# Mutating a minibinder against a DUF4347 domain-containing protein from Nisaea

Target sequence: MMHAFPVARPSSISSIASSTLFFVDQEVPNPEKILSGLNRGTIVKRLPRTGDALDAIASFAEIRTAPVERIVILSHGSAGSLRLSGQEIDSTALRDAGGALSRIRDALAPDAEIVLMSCATGASTSGRTFLRVLGIMTGATVKAADADIGKTADWEALPSAAILVGKTALASYPHRLGGRTTSGPL

Starting binder: QELSENTIYIVFPDEGKEYSPEEREAIAKEGEQILKEYKAPKKIEEFKEALKKGKPVRVVVPDPLQ

Predicted starting complex, target first:
Amino acid sequence: MMHAFPVARPSSISSIASSTLFFVDQEVPNPEKILSGLNRGTIVKRLPRTGDALDAIASFAEIRTAPVERIVILSHGSAGSLRLSGQEIDSTALRDAGGALSRIRDALAPDAEIVLMSCATGASTSGRTFLRVLGIMTGATVKAADADIGKTADWEALPSAAILVGKTALASYPHRLGGRTTSGPL
Amino acid sequence: QELSENTIYIVFPDEGKEYSPEEREAIAKEGEQILKEYKAPKKIEEFKEALKKGKPVRVVVPDPLQ
Repeated sequence: MMHAFPVARPSSISSIASSTLFFVDQEVPNPEKILSGLNRGTIVKRLPRTGDALDAIASFAEIRTAPVERIVILSHGSAGSLRLSGQEIDSTALRDAGGALSRIRDALAPDAEIVLMSCATGASTSGRTFLRVLGIMTGATVKAADADIGKTADWEALPSAAILVGKTALASYPHRLGGRTTSGPL
Repeated sequence: QELSENTIYIVFPDEGKEYSPEEREAIAKEGEQILKEYKAPKKIEEFKEALKKGKPVRVVVPDPLQ
């Protein structure tokens, strides 16, 4: 009597085709200091300098024939907001972007996650609302910091970053990813 | 080596990770497919050589949406 055993396959997380898409906003300073620490299969794209960043993400995700298991967005952030392609994206912008977010949902695998590598996007009531709206509209589990990250600071507010990027690179990153409205001390 | 708005790059697995023959075949097939999706078939031989040697490779290709 013959048995068939499943052939061992690399996990989607550990393979070169892990289906992780990593988007880098143009306003992130010295992004190679983070990107040089990537230690798993990842496809990296810079977001356009201006324009509709969510449409750009959707269009790029649609290239993959395999379902996307993770989207990472490296950008500046603040409570309930991401700074993408020269624009602040808040919950209102998400609700107005149903077309792009539906296309992202269609490209995502079951149980996919979106990781927001940005300061404080999950903070306060506005942050919780932002993450909930994004999660509902994309079907993804959304992970984000509820405090500042970067600048040799404690990346503990976003433990998912250490899954993707070596701890030495994270600890060495010399910039804070806070919102552009907070760039001055005022 | 710098990321630009007109290019993407693909990170391959770390050097020294051991793969079974079946895993190596699956990885080679996936890598070839990805390079075709991003219109970079000329990079396929570079990828396959790196996979045989167990060395990680960052493949830089033109952004297919440009």

The structures and binding outcomes here are all predictions, with no experimental measurement behind them.

## Glycine 31 to valine and glutamate 37 to aspartate

The starting binder is the incumbent, the best design so far. On its helix, Gly31 grazes target Ile16, while Glu37 forms a salt bridge with target Arg64 and hydrogen-bonds to Thr65. In what direction, if any, do these mutations move predicted binding?

Sharply downward, leaving no reliable pose. Valine may crowd the helix, or the shorter aspartate may fall short of its partners.

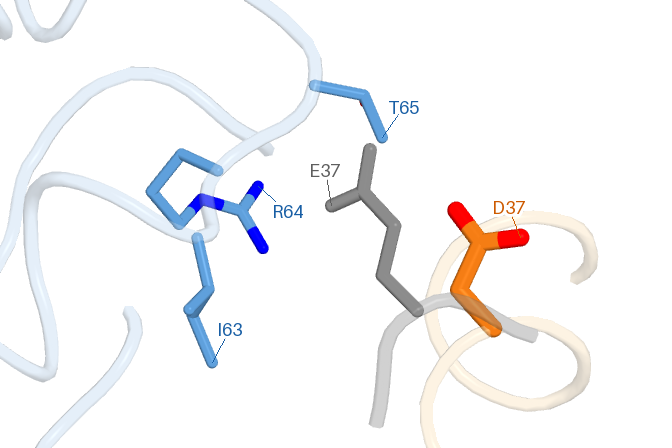
Glutamate 37 to aspartate beside target Ile63, Arg64 and Thr65, with the old side chain gray, the new one orange and target residues blue. In every panel, a dashed line is a polar contact in that particular model; the discussion ignores those that don't recur across predictions.

## Glutamate 2 to lysine and arginine 58 to isoleucine

Binder Glu2 brushes target Glu32, and binder Arg58 hydrogen-bonds to the target backbone at Leu35 and Ser36. What is the binding verdict?

Unfavorable: predicted binding weakens, and the binder's placement becomes uncertain. Isoleucine's side chain cannot donate hydrogen bonds, a plausible cost, though the lysine may contribute.

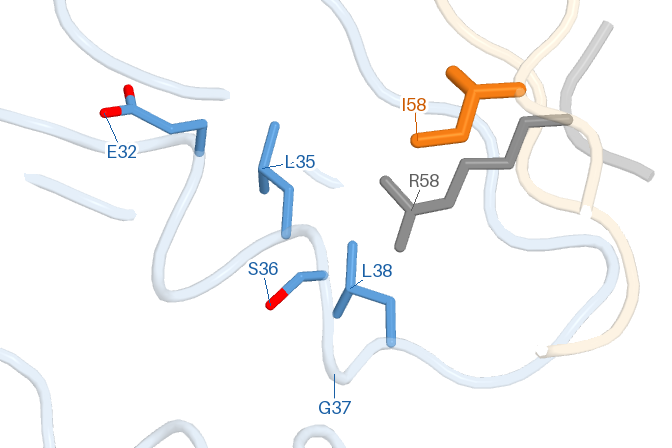
Arginine 58 to isoleucine near target Leu35, Ser36 and Leu38.

## Tyrosine 9 to alanine

Binder Tyr9, on the first strand, rests against target Leu35 and Val44 and pairs its backbone with Val44. True or false: alanine strengthens predicted binding.

False; it is essentially unchanged, and the incumbent stays. Ala9 loses target Leu35 but keeps both kinds of contact with Val44. Backbone pairing needs no ring, which may explain the tolerance.

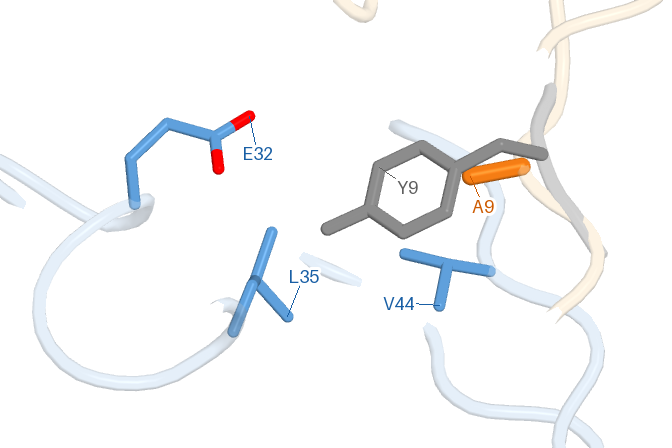
Tyrosine 9 to alanine near target Glu32, Leu35 and Val44.

## Isoleucine 8 to histidine

On the same binder strand, Ile8 lies against target Lys45 and Phe60. Is histidine expected to raise or lower binding relative to the incumbent?

Lower it, most likely, and no convincing pose emerges. A flat, polar ring probably suits the target's phenylalanine and the lysine's hydrocarbon stem less well than a branched, nonpolar side chain.

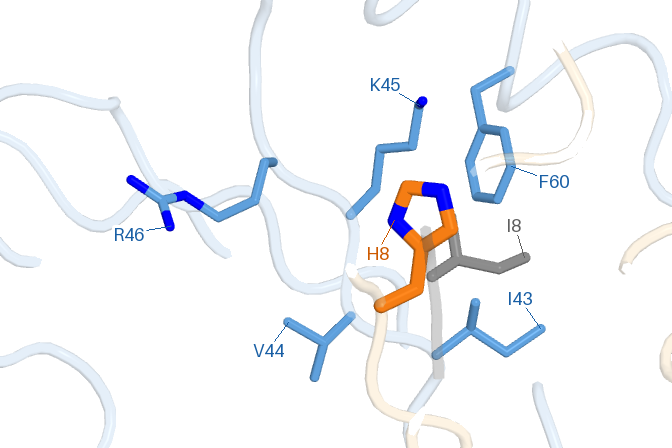
Isoleucine 8 to histidine near target Ile43, Lys45 and Phe60.

## Tyrosine 38 to phenylalanine

Tyr38, on the binder's helix, nestles among target Ile43, Phe60, Ile63 and Arg64. Does swapping the incumbent for this variant improve our hit?

Yes, a predicted improvement, and it becomes the incumbent. Phe38 touches the same residues. Only the hydroxyl is gone, suggesting that this largely hydrophobic patch prefers not to bury a polar group.

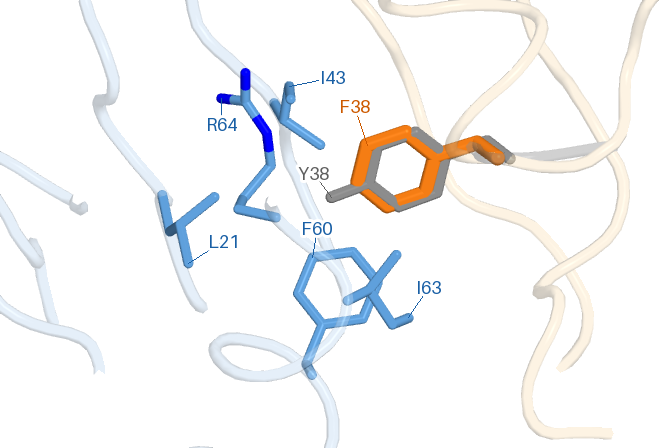
Tyrosine 38 to phenylalanine among target Ile43, Phe60, Ile63 and Arg64.

## Leucine 3 to phenylalanine and leucine 65 to asparagine

Near the binder's two ends, Leu3 contacts target Val44 and Arg46, and Leu65 covers target Ser59, Phe60 and Ile63. Do these mutations weaken the interaction?

Yes, the modelled interaction weakens. Phe3 additionally reaches target Val24, Leu35 and Lys45, but Asn65 only skims leucine's former partners. The lost hydrophobic cover may outweigh the new contacts.

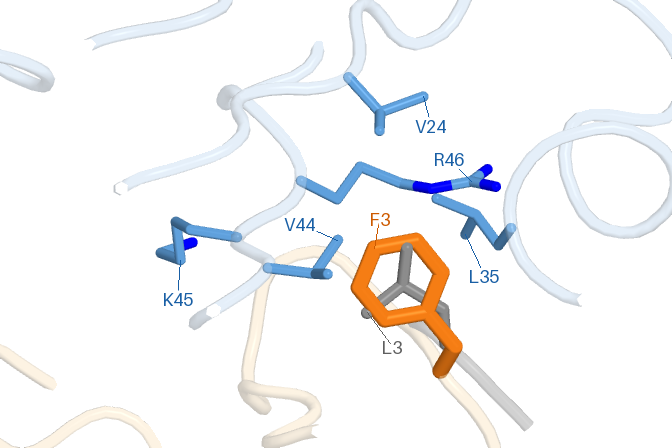
Leucine 3 to phenylalanine near target Val24, Leu35, Val44 and Arg46.

## Glutamate 5 to arginine and isoleucine 34 to proline

Binder Glu5, in a loop, hydrogen-bonds to target Gln26 and the Arg49 backbone. Binder Ile34, in the helix, lightly touches target Ile16, Ile43 and Arg64. Which way, if any, does predicted binding move?

Steeply downward, without a dependable pose. Proline tends to break helices, and the new arginine could repel target Arg49; either might be enough.

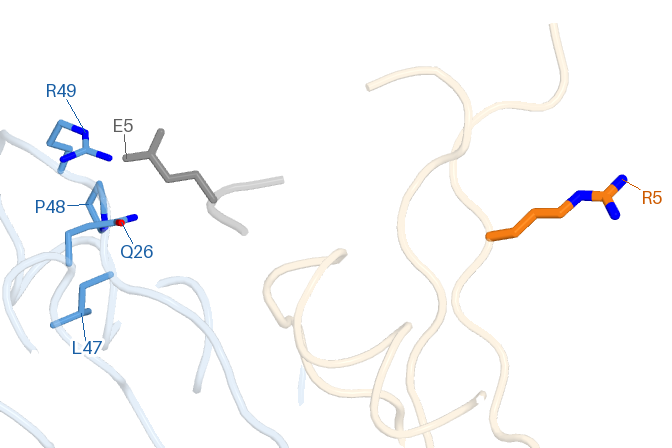
Glutamate 5 to arginine, laid onto the earlier design's pose, near target Gln26 and Arg49.

## Tyrosine 9 to arginine and phenylalanine 38 to tyrosine

Binder Tyr9 pairs with target Val44, and binder Phe38 occupies the patch around target Phe60. What is the verdict on this variant?

Very unfavorable: predicted binding is far weaker, and no clear pose remains. The starting binder docks with Tyr38, so suspicion falls mainly on Arg9, which would bring charge to a nonpolar surface.

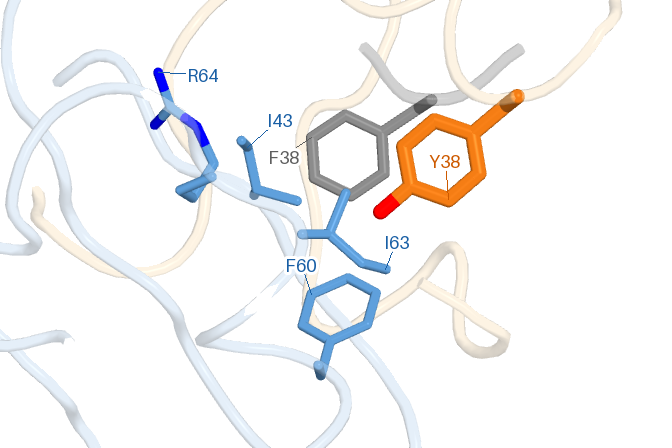
Phenylalanine 38 to tyrosine, laid onto the earlier design's pose, near target Ile43, Phe60, Ile63 and Arg64.

## Glutamate 30 to leucine and aspartate 63 to lysine

Glu30, on the binder's helix, contacts target Ile16 and Ala17 and hydrogen-bonds to the latter's backbone. Binder Asp63 forms a salt bridge with target Lys45. True or false: these mutations strengthen binding.

False; predicted binding gets much weaker, with no trustworthy pose. Leucine cannot make that hydrogen bond, and lysine would face a like charge. Their separate costs are unresolved.

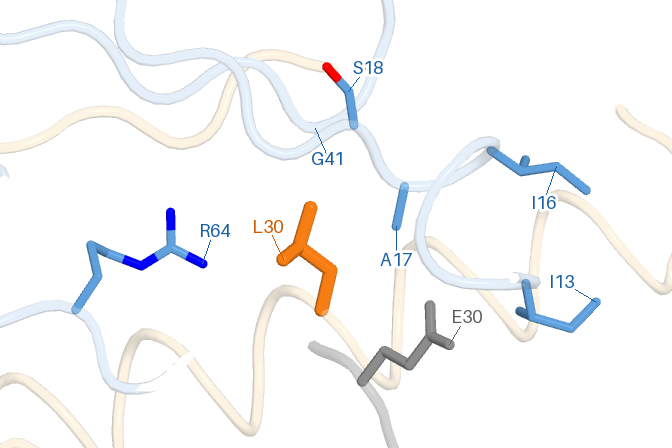
Glutamate 30 to leucine near target Ile16, Ala17 and Ser18.

## Proline 56 to tyrosine

Pro56 sits in a binder loop without lasting target contact. Should tyrosine raise or lower predicted binding?

Neither, most likely, so the incumbent stays. Tyr56 also makes no lasting contact. Binder Tyr9 and Arg58 gain polar links to target Glu32 while Arg58 releases target Ser36, perhaps an even trade.

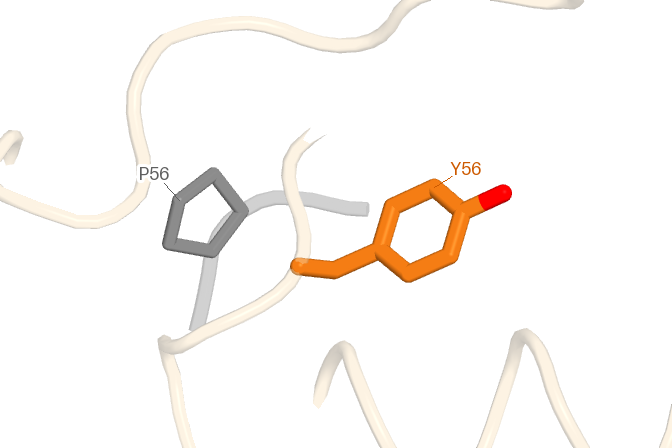
Proline 56 to tyrosine, with no target residue close enough to draw.

## Glutamate 5 to methionine and valine 11 to leucine

Binder Glu5 hydrogen-bonds to target Gln26 and the Arg49 backbone. Binder Val11 leans on target Leu38 and pairs its backbone with Thr42. Does this variant improve on the incumbent?

No, it is a large predicted setback, and the docking becomes unreliable. Methionine gives up the carboxylate, while leucine, longer and less strand-favoring than valine, may disturb the pairing.

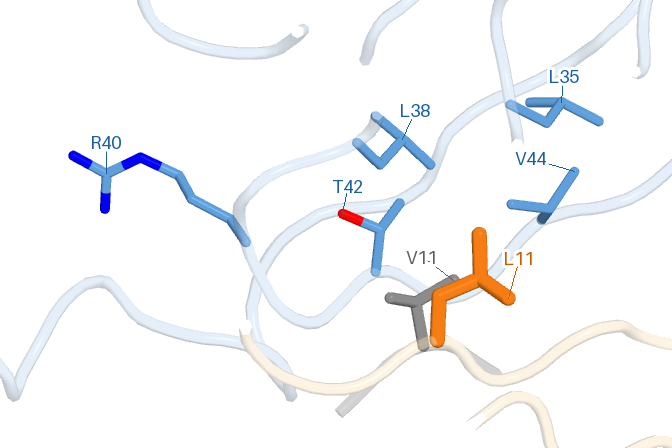
Valine 11 to leucine near target Leu35, Leu38 and Thr42.

## Glutamate 5 to alanine and isoleucine 8 to alanine

Binder Glu5 makes polar contacts at target Gln26 and Arg49, and binder Ile8 meets target Lys45 and Phe60. Does trimming both weaken the interaction?

Yes, it is predicted to weaken. Ala5 only brushes target Gln26, Lys45 and Arg46, and Ala8 scarcely reaches target Val44 and Phe60. Lost hydrogen bonds and lost packing could both matter.

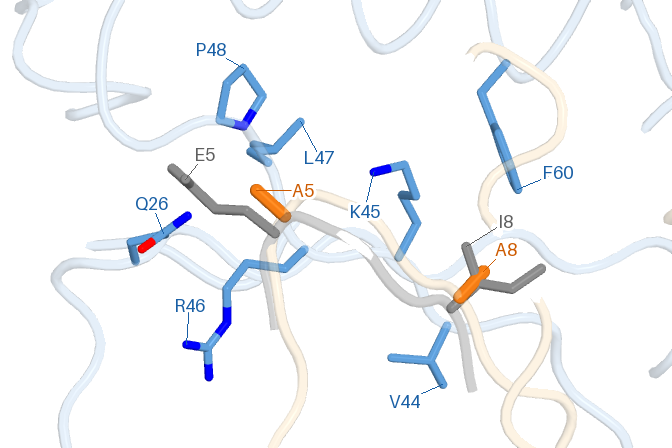
Isoleucine 8 to alanine and glutamate 5 to alanine near target Gln26, Lys45, Arg46 and Phe60.

## Tyrosine 9 to leucine and alanine 26 to glutamate

Binder Tyr9 pairs with and rests on target Val44, while Ala26, on the binder's helix, has no persistent target contact. Where does this pair take predicted binding?

Upward, and both mutations enter the incumbent. Leu9 preserves the contacts with target Val44, and Glu26 reaches target Ile13, presumably using its longer hydrocarbon stem. Neither can be credited alone.

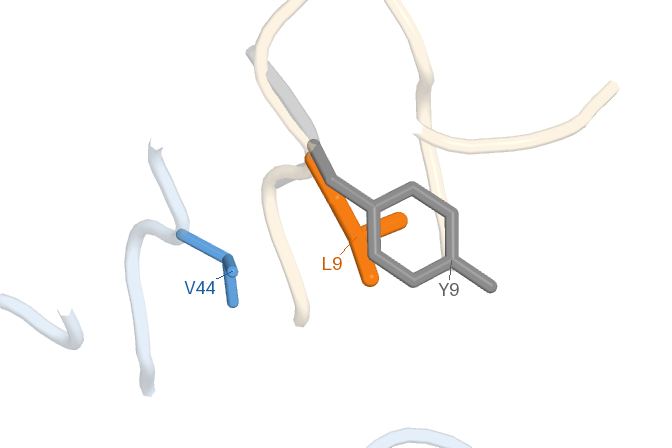
Tyrosine 9 to leucine beside target Val44.

## Leucine 9 to tyrosine and phenylalanine 38 to tyrosine

Binder Leu9 sits on target Val44, and binder Phe38 contacts target Ile43, Phe60, Ile63 and Arg64. What is the verdict on restoring both tyrosines?

Unfavorable: predicted binding is weaker. Tyr9 adds contact with target Leu35, and Tyr38 keeps the same neighbors. The earlier single mutation at position 38 suggests its hydroxyl bears at least some of the cost.

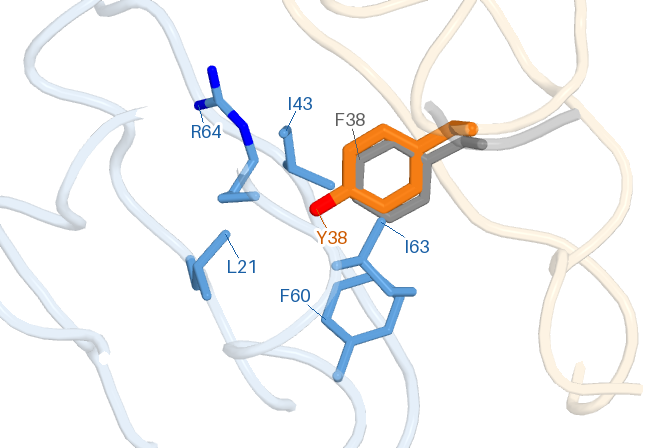
Phenylalanine 38 to tyrosine among target Ile43, Phe60, Ile63 and Arg64.

## Aspartate 63 to arginine

Asp63, in the binder's tail, forms a salt bridge with target Lys45. True or false: arginine strengthens predicted binding.

False; it becomes far weaker, and no credible pose survives. Attraction to target Lys45 probably turns into repulsion, which also fits the earlier variant carrying lysine here.

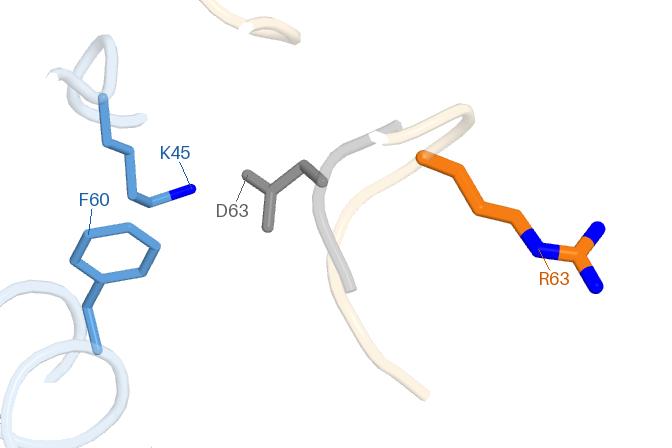
Aspartate 63 to arginine, laid onto the earlier design's pose, near target Lys45 and Phe60.

## Threonine 7 to glutamine and proline 13 to serine

Thr7, on the binder's first strand, has no sustained target contact. Pro13, in the following loop, lies against target Asn39, Arg40 and Gly41. Are these mutations expected to raise or lower binding?

Raise it considerably, by prediction, and this variant becomes the incumbent. Gln7 only grazes target Val44, and Ser13 target Leu38 and Arg40. However, binder Val11 gains a backbone hydrogen bond with target Gly41 and contact with Asn39, while binder Ile8 reaches target Ile43. Removing the rigid proline may let the strand pair further, though glutamine's share is unknown.

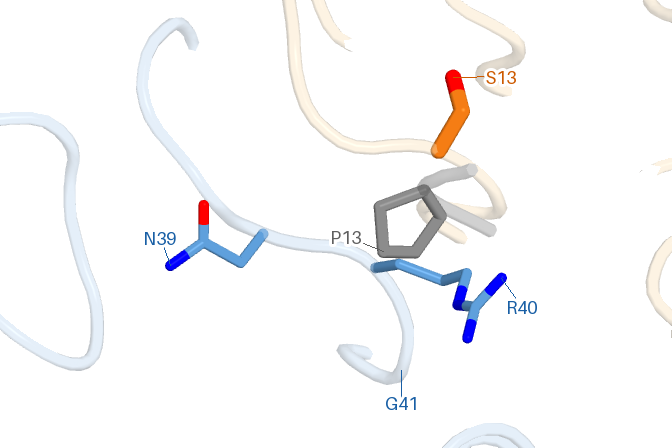
Proline 13 to serine near target Asn39, Arg40 and Gly41.

## Glutamate 37 to histidine and arginine 58 to serine

Binder Glu37 engages target Arg64 and Thr65, and binder Arg58 hydrogen-bonds to the target backbone at Leu35, Ser36 and Leu38. Does adopting this variant improve our hit?

No, it is a predicted setback. His37 touches target Thr65 and hydrogen-bonds to the target's Ile63 backbone but lacks the salt bridge. Ser58, probably too short, loses steady contact. Either loss could explain the decline.

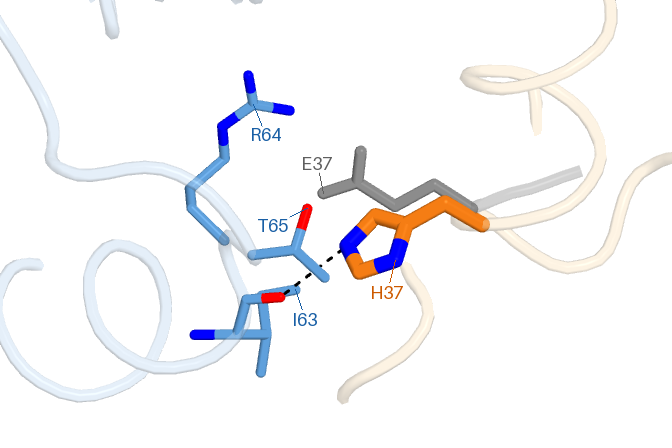
Glutamate 37 to histidine near target Ile63, Arg64 and Thr65.

## Isoleucine 10 to aspartate

Ile10, within the binder's pairing strand, presses against target Ile43. Does aspartate weaken the interaction?

Yes, the predicted interaction weakens greatly, with no well-defined pose. Burying a charge against isoleucine is probably costly, and aspartate is also a poor strand former.

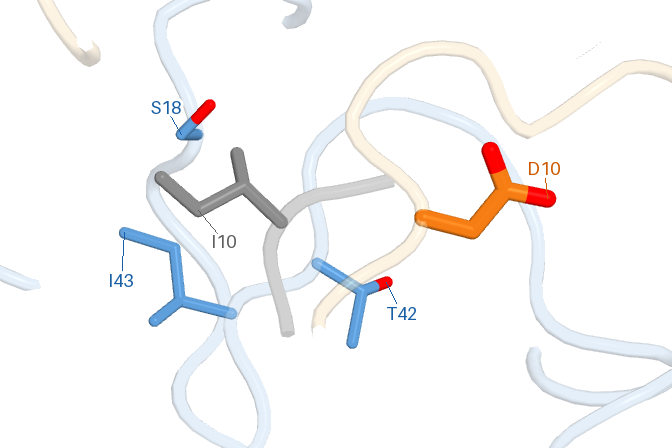
Isoleucine 10 to aspartate, laid onto the earlier design's pose, near target Ser18, Thr42 and Ile43.

## What this target wants from a binder

The best design carries threonine 7 to glutamine, tyrosine 9 to leucine, proline 13 to serine, alanine 26 to glutamate and tyrosine 38 to phenylalanine. It is predicted to bind far better than the start, with a confidently modelled interface.

Final binder: QELSENQILIVFSDEGKEYSPEEREEIAKEGEQILKEFKAPKKIEEFKEALKKGKPVRVVVPDPLQ

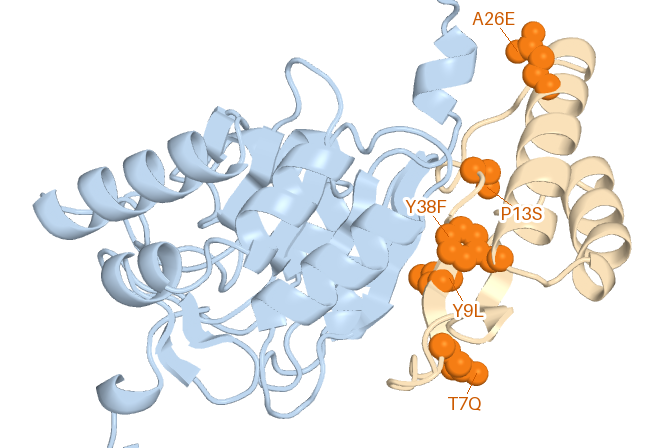
The whole final complex, with the target pale blue, the binder pale orange and side chains that differ from the start as orange spheres.

The predictions favor a binder strand that pairs through positions 9 and 11 with target Gly41, Thr42 and Val44. Position 9 tolerates alanine, leucine or tyrosine, and Gln7 and Ser13 together accompany longer pairing. The target patch of Ile43, Phe60 and Ile63 favors nonpolar partners: binder Ile8, Ile10, Phe38 and probably Leu65.

Around that core, the models favor an acid at binder position 63 facing target Lys45. With support only from paired mutations, they also favor binder Glu37 at target Arg64, Glu5 at target Gln26, Glu30 at target Ala17, and Arg58 reaching the target backbone around Ser36.

The predictions argue against polar or charged side chains at binder positions 8 and 10, a hydroxyl at 38 and positive charge at 63. Arginine at 9 and proline within the helix are probably best avoided too.